# Fitting a nanobody to a Mesorhizobium gene transfer agent family protein

A surface that mixes glutamates with nonpolar side chains poses a chemical trade-off: covering the greasy parts pays, but stripping water from a carboxylate costs energy. That was the problem at this largely helical site on a gene transfer agent family protein from an unclassified Mesorhizobium.

Target sequence: MSASDKFTVAAHFGDGDKDFCLKSKTGDSLDLLRELERKFDAGIFVLFRQIYSGTYRLDVIREVIRTGLIGGGATTQEAAALIKTYFDHEPLTEHAALALEVLGAILFGKGEAVPAEFAA

Starting nanobody: DVQLVESGGGLVQAGGSLRVSCAASGRTRSTFSMGWFRQAPGKEREFVAAISRRSGTTYYADSVKGRFTISRDSAKNTVYLQMNSLKPEDTAVYYCAASRRLPPSSLKEDDDYDYWGQGTQVTVSS

This is the structural model for those sequences.
């Protein structure tokens, strides 16, 4: 992954290193984000703060990771299989950490400091 | 509960390179964000570099950007700081630190870290 791809997070998941990105590679680049917002009836920023504050629902972190895999290049079938096989292999807080990095990349850019209003 | 042990410090000529390591051990199964700080005599401890717990996103102080590289082994229990193009002002005790906090945090402040190592001396001669 190149340093110029500020929206893609590379991380280990399941059986190897995977790419995670919440921008769609095809069609409208915002479609994956809208899917998340529709599914949870909440804005992306709200979902981020729920995970950050520890008030998240399990399904939110699972779907952020699954959707991130799809935007990172996995097919829908591949992403579903990875989640089905490996999601229960790690503590939920490890998945929460990954979900925050994936959302953070789309909200702030990878490698950028979190603005002070989020840290407070 | 978590112990951090630095190694690899030493004396090096200006313009040279050095790699310091930090091994984390303990009874935790969690990953950590890891950071390097340094403190020269008579100065405040300052941030050098950090790597986030899951994705491995890296952060650097402006003074070392382009010269230092932080990395982590595949088991995620050892972090490295590769220091190239060393200058006399890089002379300091280098401290490893670990954070259990959820990303994204700044990772640039002492208060972001829960565990600290004993430090390793890096001396750059002119």
């Amino acid at each position: 992954m190149s340093a110029s791809d500020k929206f893609t997070v590379a991380a280990h998941f399941g059986d190897g290193d995977k790419d995670f990105c919440l921008k769609s590679k095809t069609g409208d680049s915002l479609d994956l984000l809208r899917e998340l917002e529709r599914k949870f009836d909440a804005g992306i920023f709200v979902l981020f703060r729920q995970i950050y504050s520890g008030t998240y629902r399990l399904d939110v972190i699972r779907e952020v990771i699954r959707t991130g895999l799809i935007g990172g290049g996995a097919t829908t079938q591949e992403a579903a299989a990875l989640i089905k096989t490996y999601f229960d292999h790690e503590p939920l807080t490890e998945h929460a950490a990954l979900a925050l990095e994936v959302l953070g990349a789309i909200l702030f850019g990878k490698g950028e400091a979190v603005p002070a209003e989020f840290a407070a | 509960d978590v112990q951090l042990v630095e190694s690899g410090g030493g004396l090096v000529q200006a313009g040279g390179s050095l790699r310091v390591s930090c091994a984390a051990s303990g009874r935790t199964r969690s990953t950590f964000s890891m950071g390097w700080f340094r403190q020269a005599p008579g100065k405040e401890r300052e941030f050098v570099a950090a790597i986030s717990r899951r994705s491995g996103t890296t952060y650097y102080a402006d003074s070392v950007k382009g010269r230092f590289t932080i990395s982590r082994d595949s088991a995620k229990n050892t972090v490295y700081l590769q220091m190239n193009s060393l200058k006399p002002e890089d002379t300091a005790v280098y401290y490893c630190a670990a954070s259990r906090r959820l990303p994204p945090s700044s990772l640039k402040e002492d208060d972001d870290y829960d565990y600290w190592g004993q430090g390793t001396q890096v001396t750059v001669s002119s």

Numbering runs sequentially along each chain, without an antibody scheme. Every structure and outcome here was predicted, and none was measured. Each trial mutated the best design so far, called the parent.

## Trial 1: R54I and S105T

The modelled interaction got weaker with R54I in CDR2 and S105T in CDR3. Both added β-branching, and R54I removed a charge, but neither the starting nanobody nor this variant docked reliably, so contacts could not explain the loss.

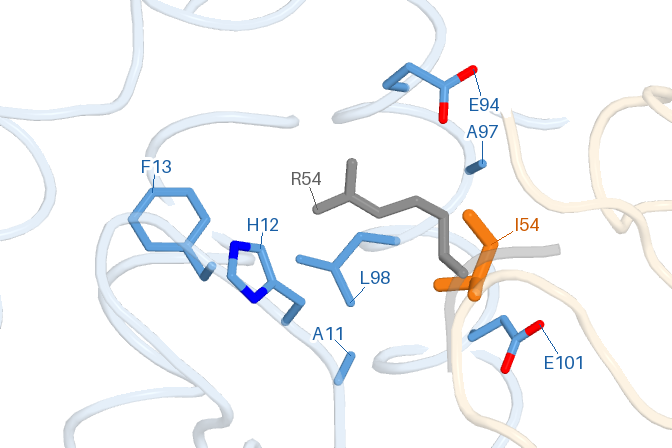
Binder R54I is shown with target E94, A97 and L98, with the old side chain gray, the new one orange and target residues blue. Only one of the repeated predictions is pictured each time, with dashes for its possible hydrogen bonds; only those that persist from model to model count as bonds in the text.

## Trial 2: S52L

S52L was computed to be unfavorable. It replaced a small CDR2 hydroxyl side chain with a larger hydrocarbon, but with no dependable pose before or after, the cause stayed unclear.

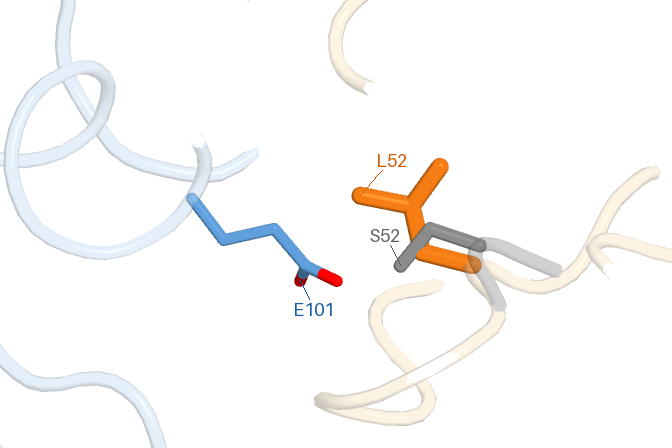
Binder S52L is shown with target E101.

## Trial 3: R54V and P104F

R54V with P104F was predicted to destabilize the complex. CDR2 lost a charge and CDR3 traded a rigid proline for an aromatic ring, yet the nanobody's placement remained uncertain.

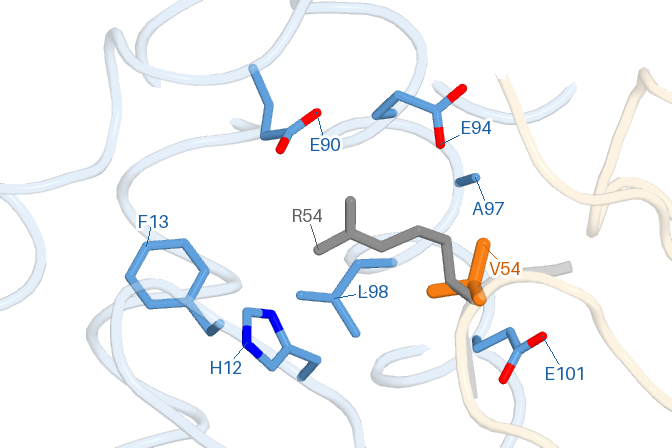
Binder R54V is shown with target E94, A97 and L98.

## Trial 4: T31N, Y59H and L102V

T31N, Y59H and L102V, one in each CDR, weakened the modelled interaction. These fairly modest swaps again left no trustworthy interface to interpret.

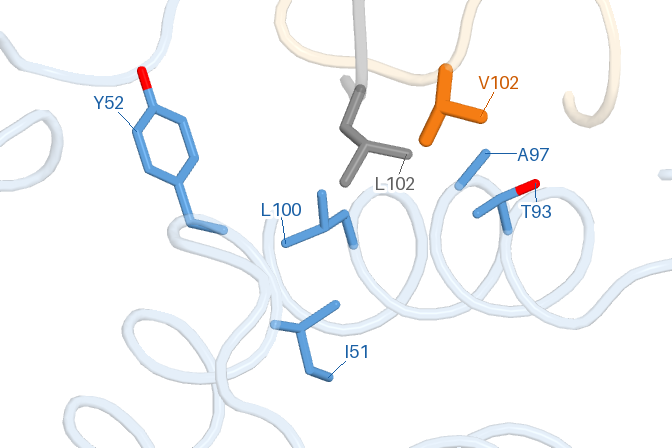
Binder L102V is shown with target I51, Y52, T93, A97 and L100.

## Trial 5: T58S, Y59F and P103V

T58S, Y59F and P103V left the predicted interaction about unchanged. Trimming a methyl and a hydroxyl from CDR2 and replacing a CDR3 proline did not settle the docking. The starting sequence was still the parent.

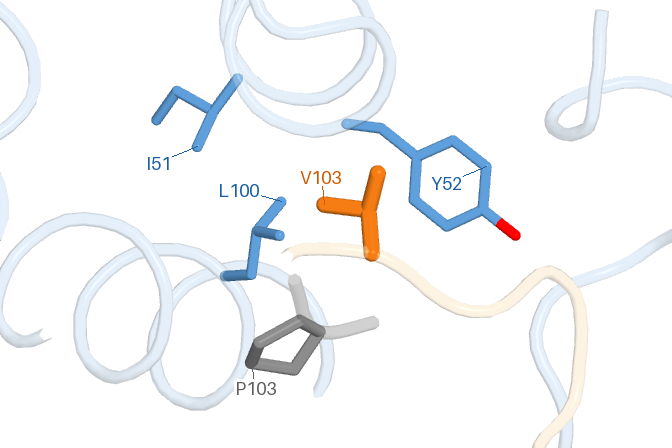
Binder P103V is shown with target I51, Y52 and L100, with the old binder laid onto the new pose.

## Trial 6: F32Y, S106N and K108F

With F32Y, S106N and K108F, the modelled interaction got stronger. A credible pose appeared where there had been none. In CDR3, N106 hydrogen-bonded to the backbone of target V114, and F108 rested against target A113. Y32 in CDR1 made no consistent contact.

An amide suits exposed loop backbone, and a phenyl ring can cover an alanine, so CDR3 may have anchored the pose, although no mutation was tested alone. This variant became the parent.

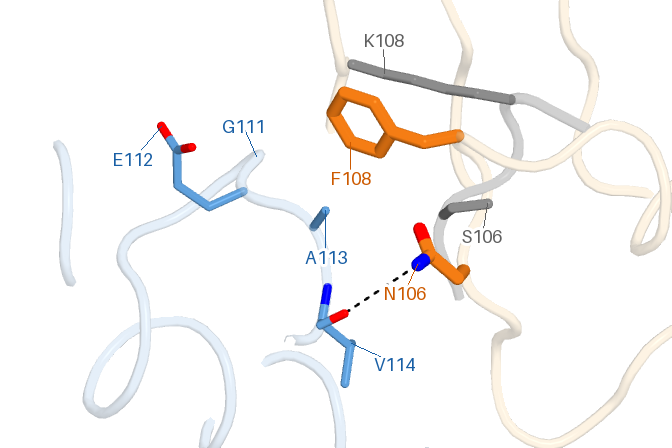
Binder S106N and K108F are shown with target G111, E112, A113 and V114.

## Trial 7: S55R and Y59E

S55R and Y59E were computed to be strongly unfavorable. In the parent's CDR2, S55 hydrogen-bonded to target E101 and Y59 lay against target G111, whereas the variant had no reliable pose. Arginine can pair with glutamate, but it may have been too long for serine's place. Alternatively, E59 may have been a poor substitute for a ring lying on glycine.

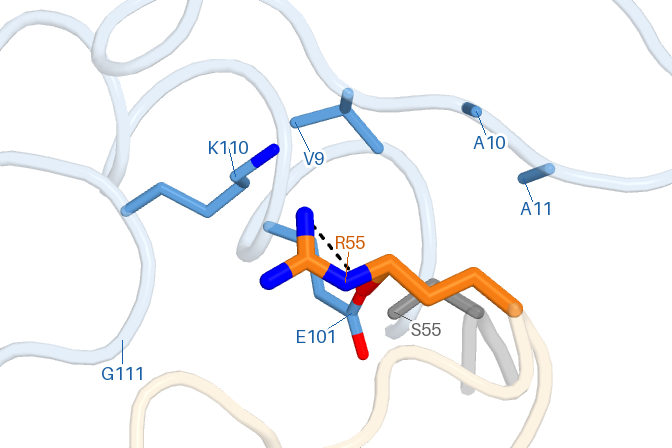
Binder S55R is shown with target V9, A10, A11 and E101.

## Trial 8: R53N, P104G and F108D

R53N, P104G and F108D were predicted to destabilize the complex. Binder R53 had formed a salt bridge with target E94, and F108 had covered target A113; neither replacement held a steady contact. Binder P104 had fitted against target A97 and L100, while glycine only grazed L100 and V114.

The pose shifted, bringing binder Y32, Y59 and P103 onto target T93, E112 and E101, respectively, while binder R54 lost its hold on target A97 and the E94 backbone. The gains apparently could not repay the losses.

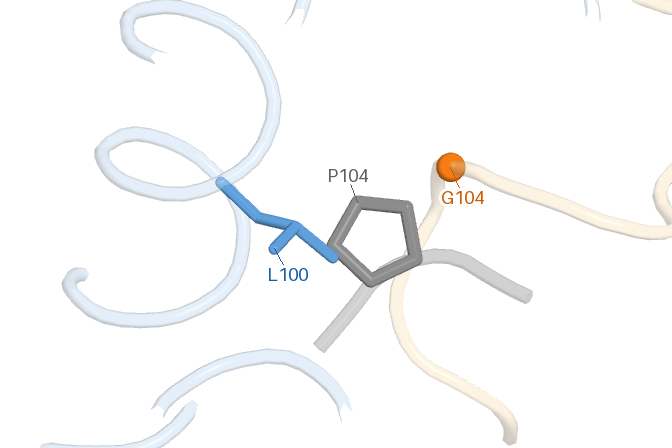
Binder P104G is shown with target L100, with the old binder laid onto the new pose.

## Trial 9: R53N, R54L and P103V

The modelled interaction became far weaker with R53N, R54L and P103V, and the docking turned uncertain. In the parent, R53 paired with target E94, while R54 hydrogen-bonded to the backbone of target H12 and E94 and lay across A97 and L98. Binder P103 only brushed target Y52 and L100. Removing both arginines may have cost too much polar anchoring at once.

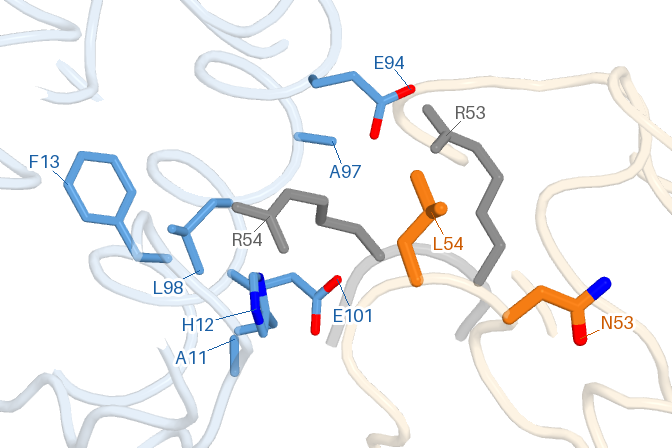
Binder R54L and R53N are shown with target H12, E94, A97 and L98, with the variant laid onto the parent's pose.

## Trial 10: S52G, S55Y and T58I

S52G, S55Y and T58I were predicted to destabilize the complex severely, leaving no dependable pose. Both CDR2 serines had hydrogen-bonded to target E101, whereas binder T58 hardly reached target G111. Glycine has no hydroxyl and tyrosine holds its own much farther out, so the carboxylate plausibly lost its partners.

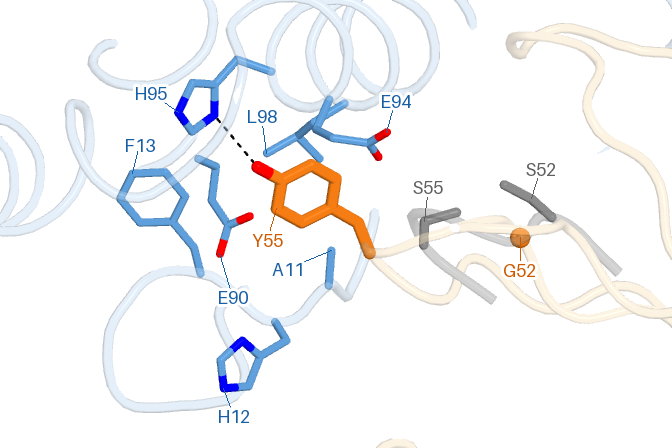
Binder S55Y and S52G are shown with target H12, E94, H95 and L98.

## Trial 11: R53Q, T57I and P103V

R53Q, T57I and P103V were computed to be roughly neutral. Binder Q53 lost the salt bridge to target E94. Binder I57 gave up threonine's hydrogen bond to target E101 but packed against V9, E101 and, as before, K110. Binder V103 sat more fully on target Y52 and L100 than proline had, and binder Y32 gained a hydrogen bond to target T93. Gains and losses seemed to cancel, and the parent was kept.

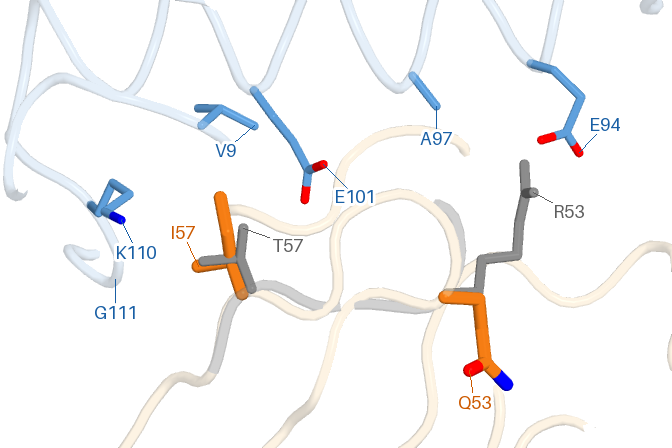
Binder T57I and R53Q are shown with target V9, E94, E101 and K110.

## Trial 12: R54I

R54I alone strengthened the modelled interaction and was carried forward. Isoleucine kept arginine's packing against target A97 and L98 but gave up its backbone hydrogen bonds. Elsewhere, binder S105 gained contact with target Y52, and binder T57 lost its hydrogen bond to target E101.

A compact hydrocarbon probably covered this helical patch without the cost of confining a long, charged chain. Aliphatic residues here had fared poorly in trials 1, 3 and 9, but alongside other mutations, and either without an established pose or without binder R53.

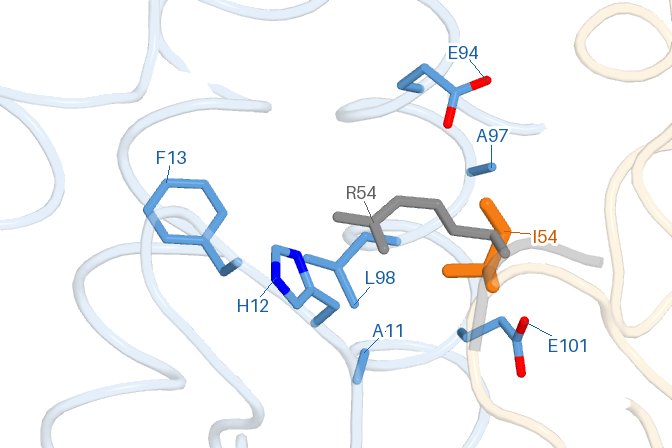
Binder R54I is shown with target H12, E94, A97 and L98.

## Trial 13: R29K, I54A and P103R

R29K, I54A and P103R made the modelled interaction much weaker, with no credible pose. In the parent, R29 in CDR1 formed salt bridges with target E90 and E94, I54 covered target A97 and L98, and P103 met target E101. Lysine may have bridged less well, alanine offered less surface, and replacing proline may have loosened CDR3, but these effects could not be separated.

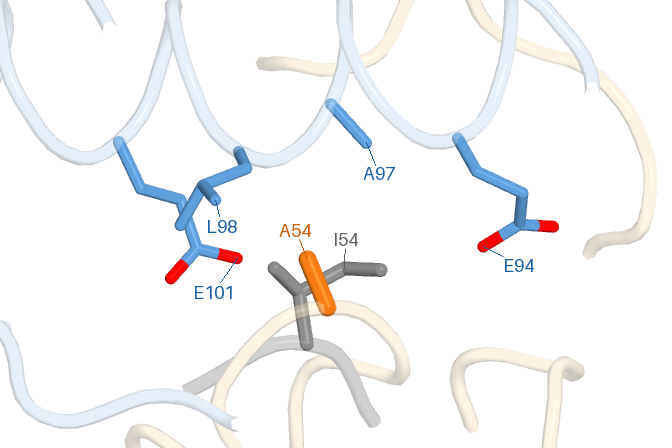
Binder I54A is shown with target E94, A97, L98 and E101.

## Trial 14: Y32D, Y59E and F108D

Y32D, Y59E and F108D were computed to be highly unfavorable, and the pose became unreliable. The parent's Y32 hydrogen-bonded to target T93 and leaned on A97, while its Y59 and F108 covered target G111 and A113. Swapping rings for carboxylates likely sacrificed packing and added repulsion from an already acidic site.

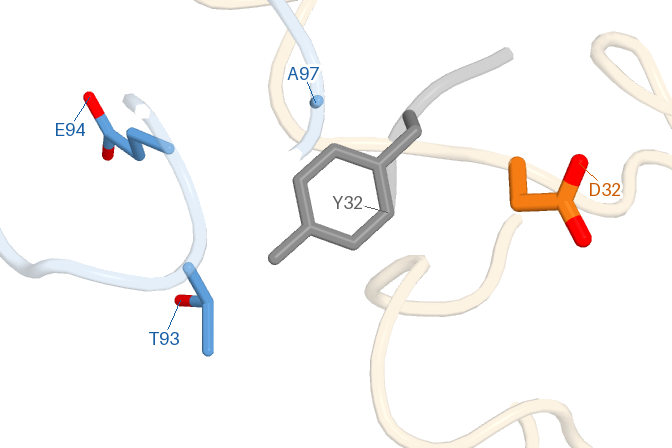
Binder Y32D is shown with target T93, E94 and A97.

## Trial 15: S52L and S105T

S52L with S105T was predicted to stabilize the complex, and both were kept. Binder L52 packed against target E101 in place of serine's hydrogen bond. Binder S105 had touched only target Y52, but threonine also reached F48, V114 and A119, suggesting that its added methyl filled a nonpolar niche. Binder I54 lost contact with target A97.

Neither mutation could be credited separately. Both had appeared in unfavorable early trials, so their value may have depended on an established pose.

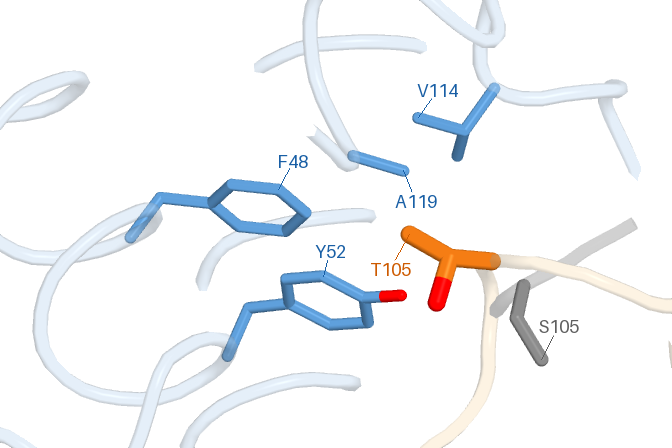
Binder S105T is shown with target F48, Y52, V114 and A119.

## What this target wants from a binder

Trial 15 gave the best design, carrying F32Y, S52L, R54I, S105T, S106N and K108F. Its interface was confidently predicted, and its modelled interaction was far stronger than the starting nanobody's.

Final sequence: DVQLVESGGGLVQAGGSLRVSCAASGRTRSTYSMGWFRQAPGKEREFVAAILRISGTTYYADSVKGRFTISRDSAKNTVYLQMNSLKPEDTAVYYCAASRRLPPTNLFEDDDYDYWGQGTQVTVSS

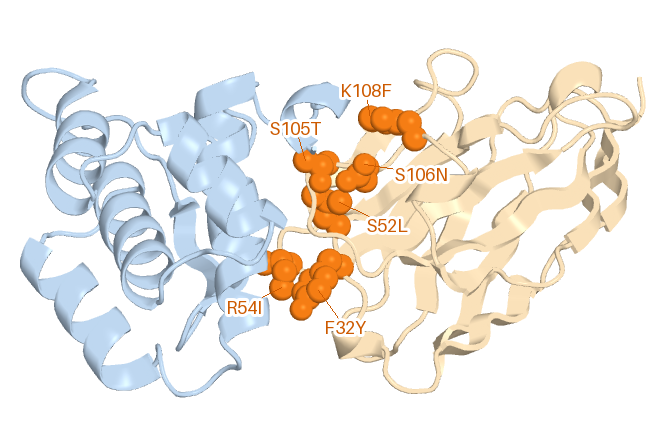
The final complex is shown with the target pale blue, the binder pale orange and the mutated side chains as orange spheres.

The predictions favored polar partners for the target's glutamates: binder R29 for E90 and E94, R53 for E94, and the small hydroxyl of S55 for E101. Along the same helix they favored aliphatic packing from binder L52, I54, L102 and P104, with T105 reaching target F48 and Y52. Aromatics at binder positions 32, 59 and 108 covered the small target residues A97, G111 and A113.

The predictions disfavored combinations that put acids in place of those aromatics, enlarged binder S55, or shrank binder I54 or P104. Each of those warnings came from grouped mutations, so it applied less certainly to any single position.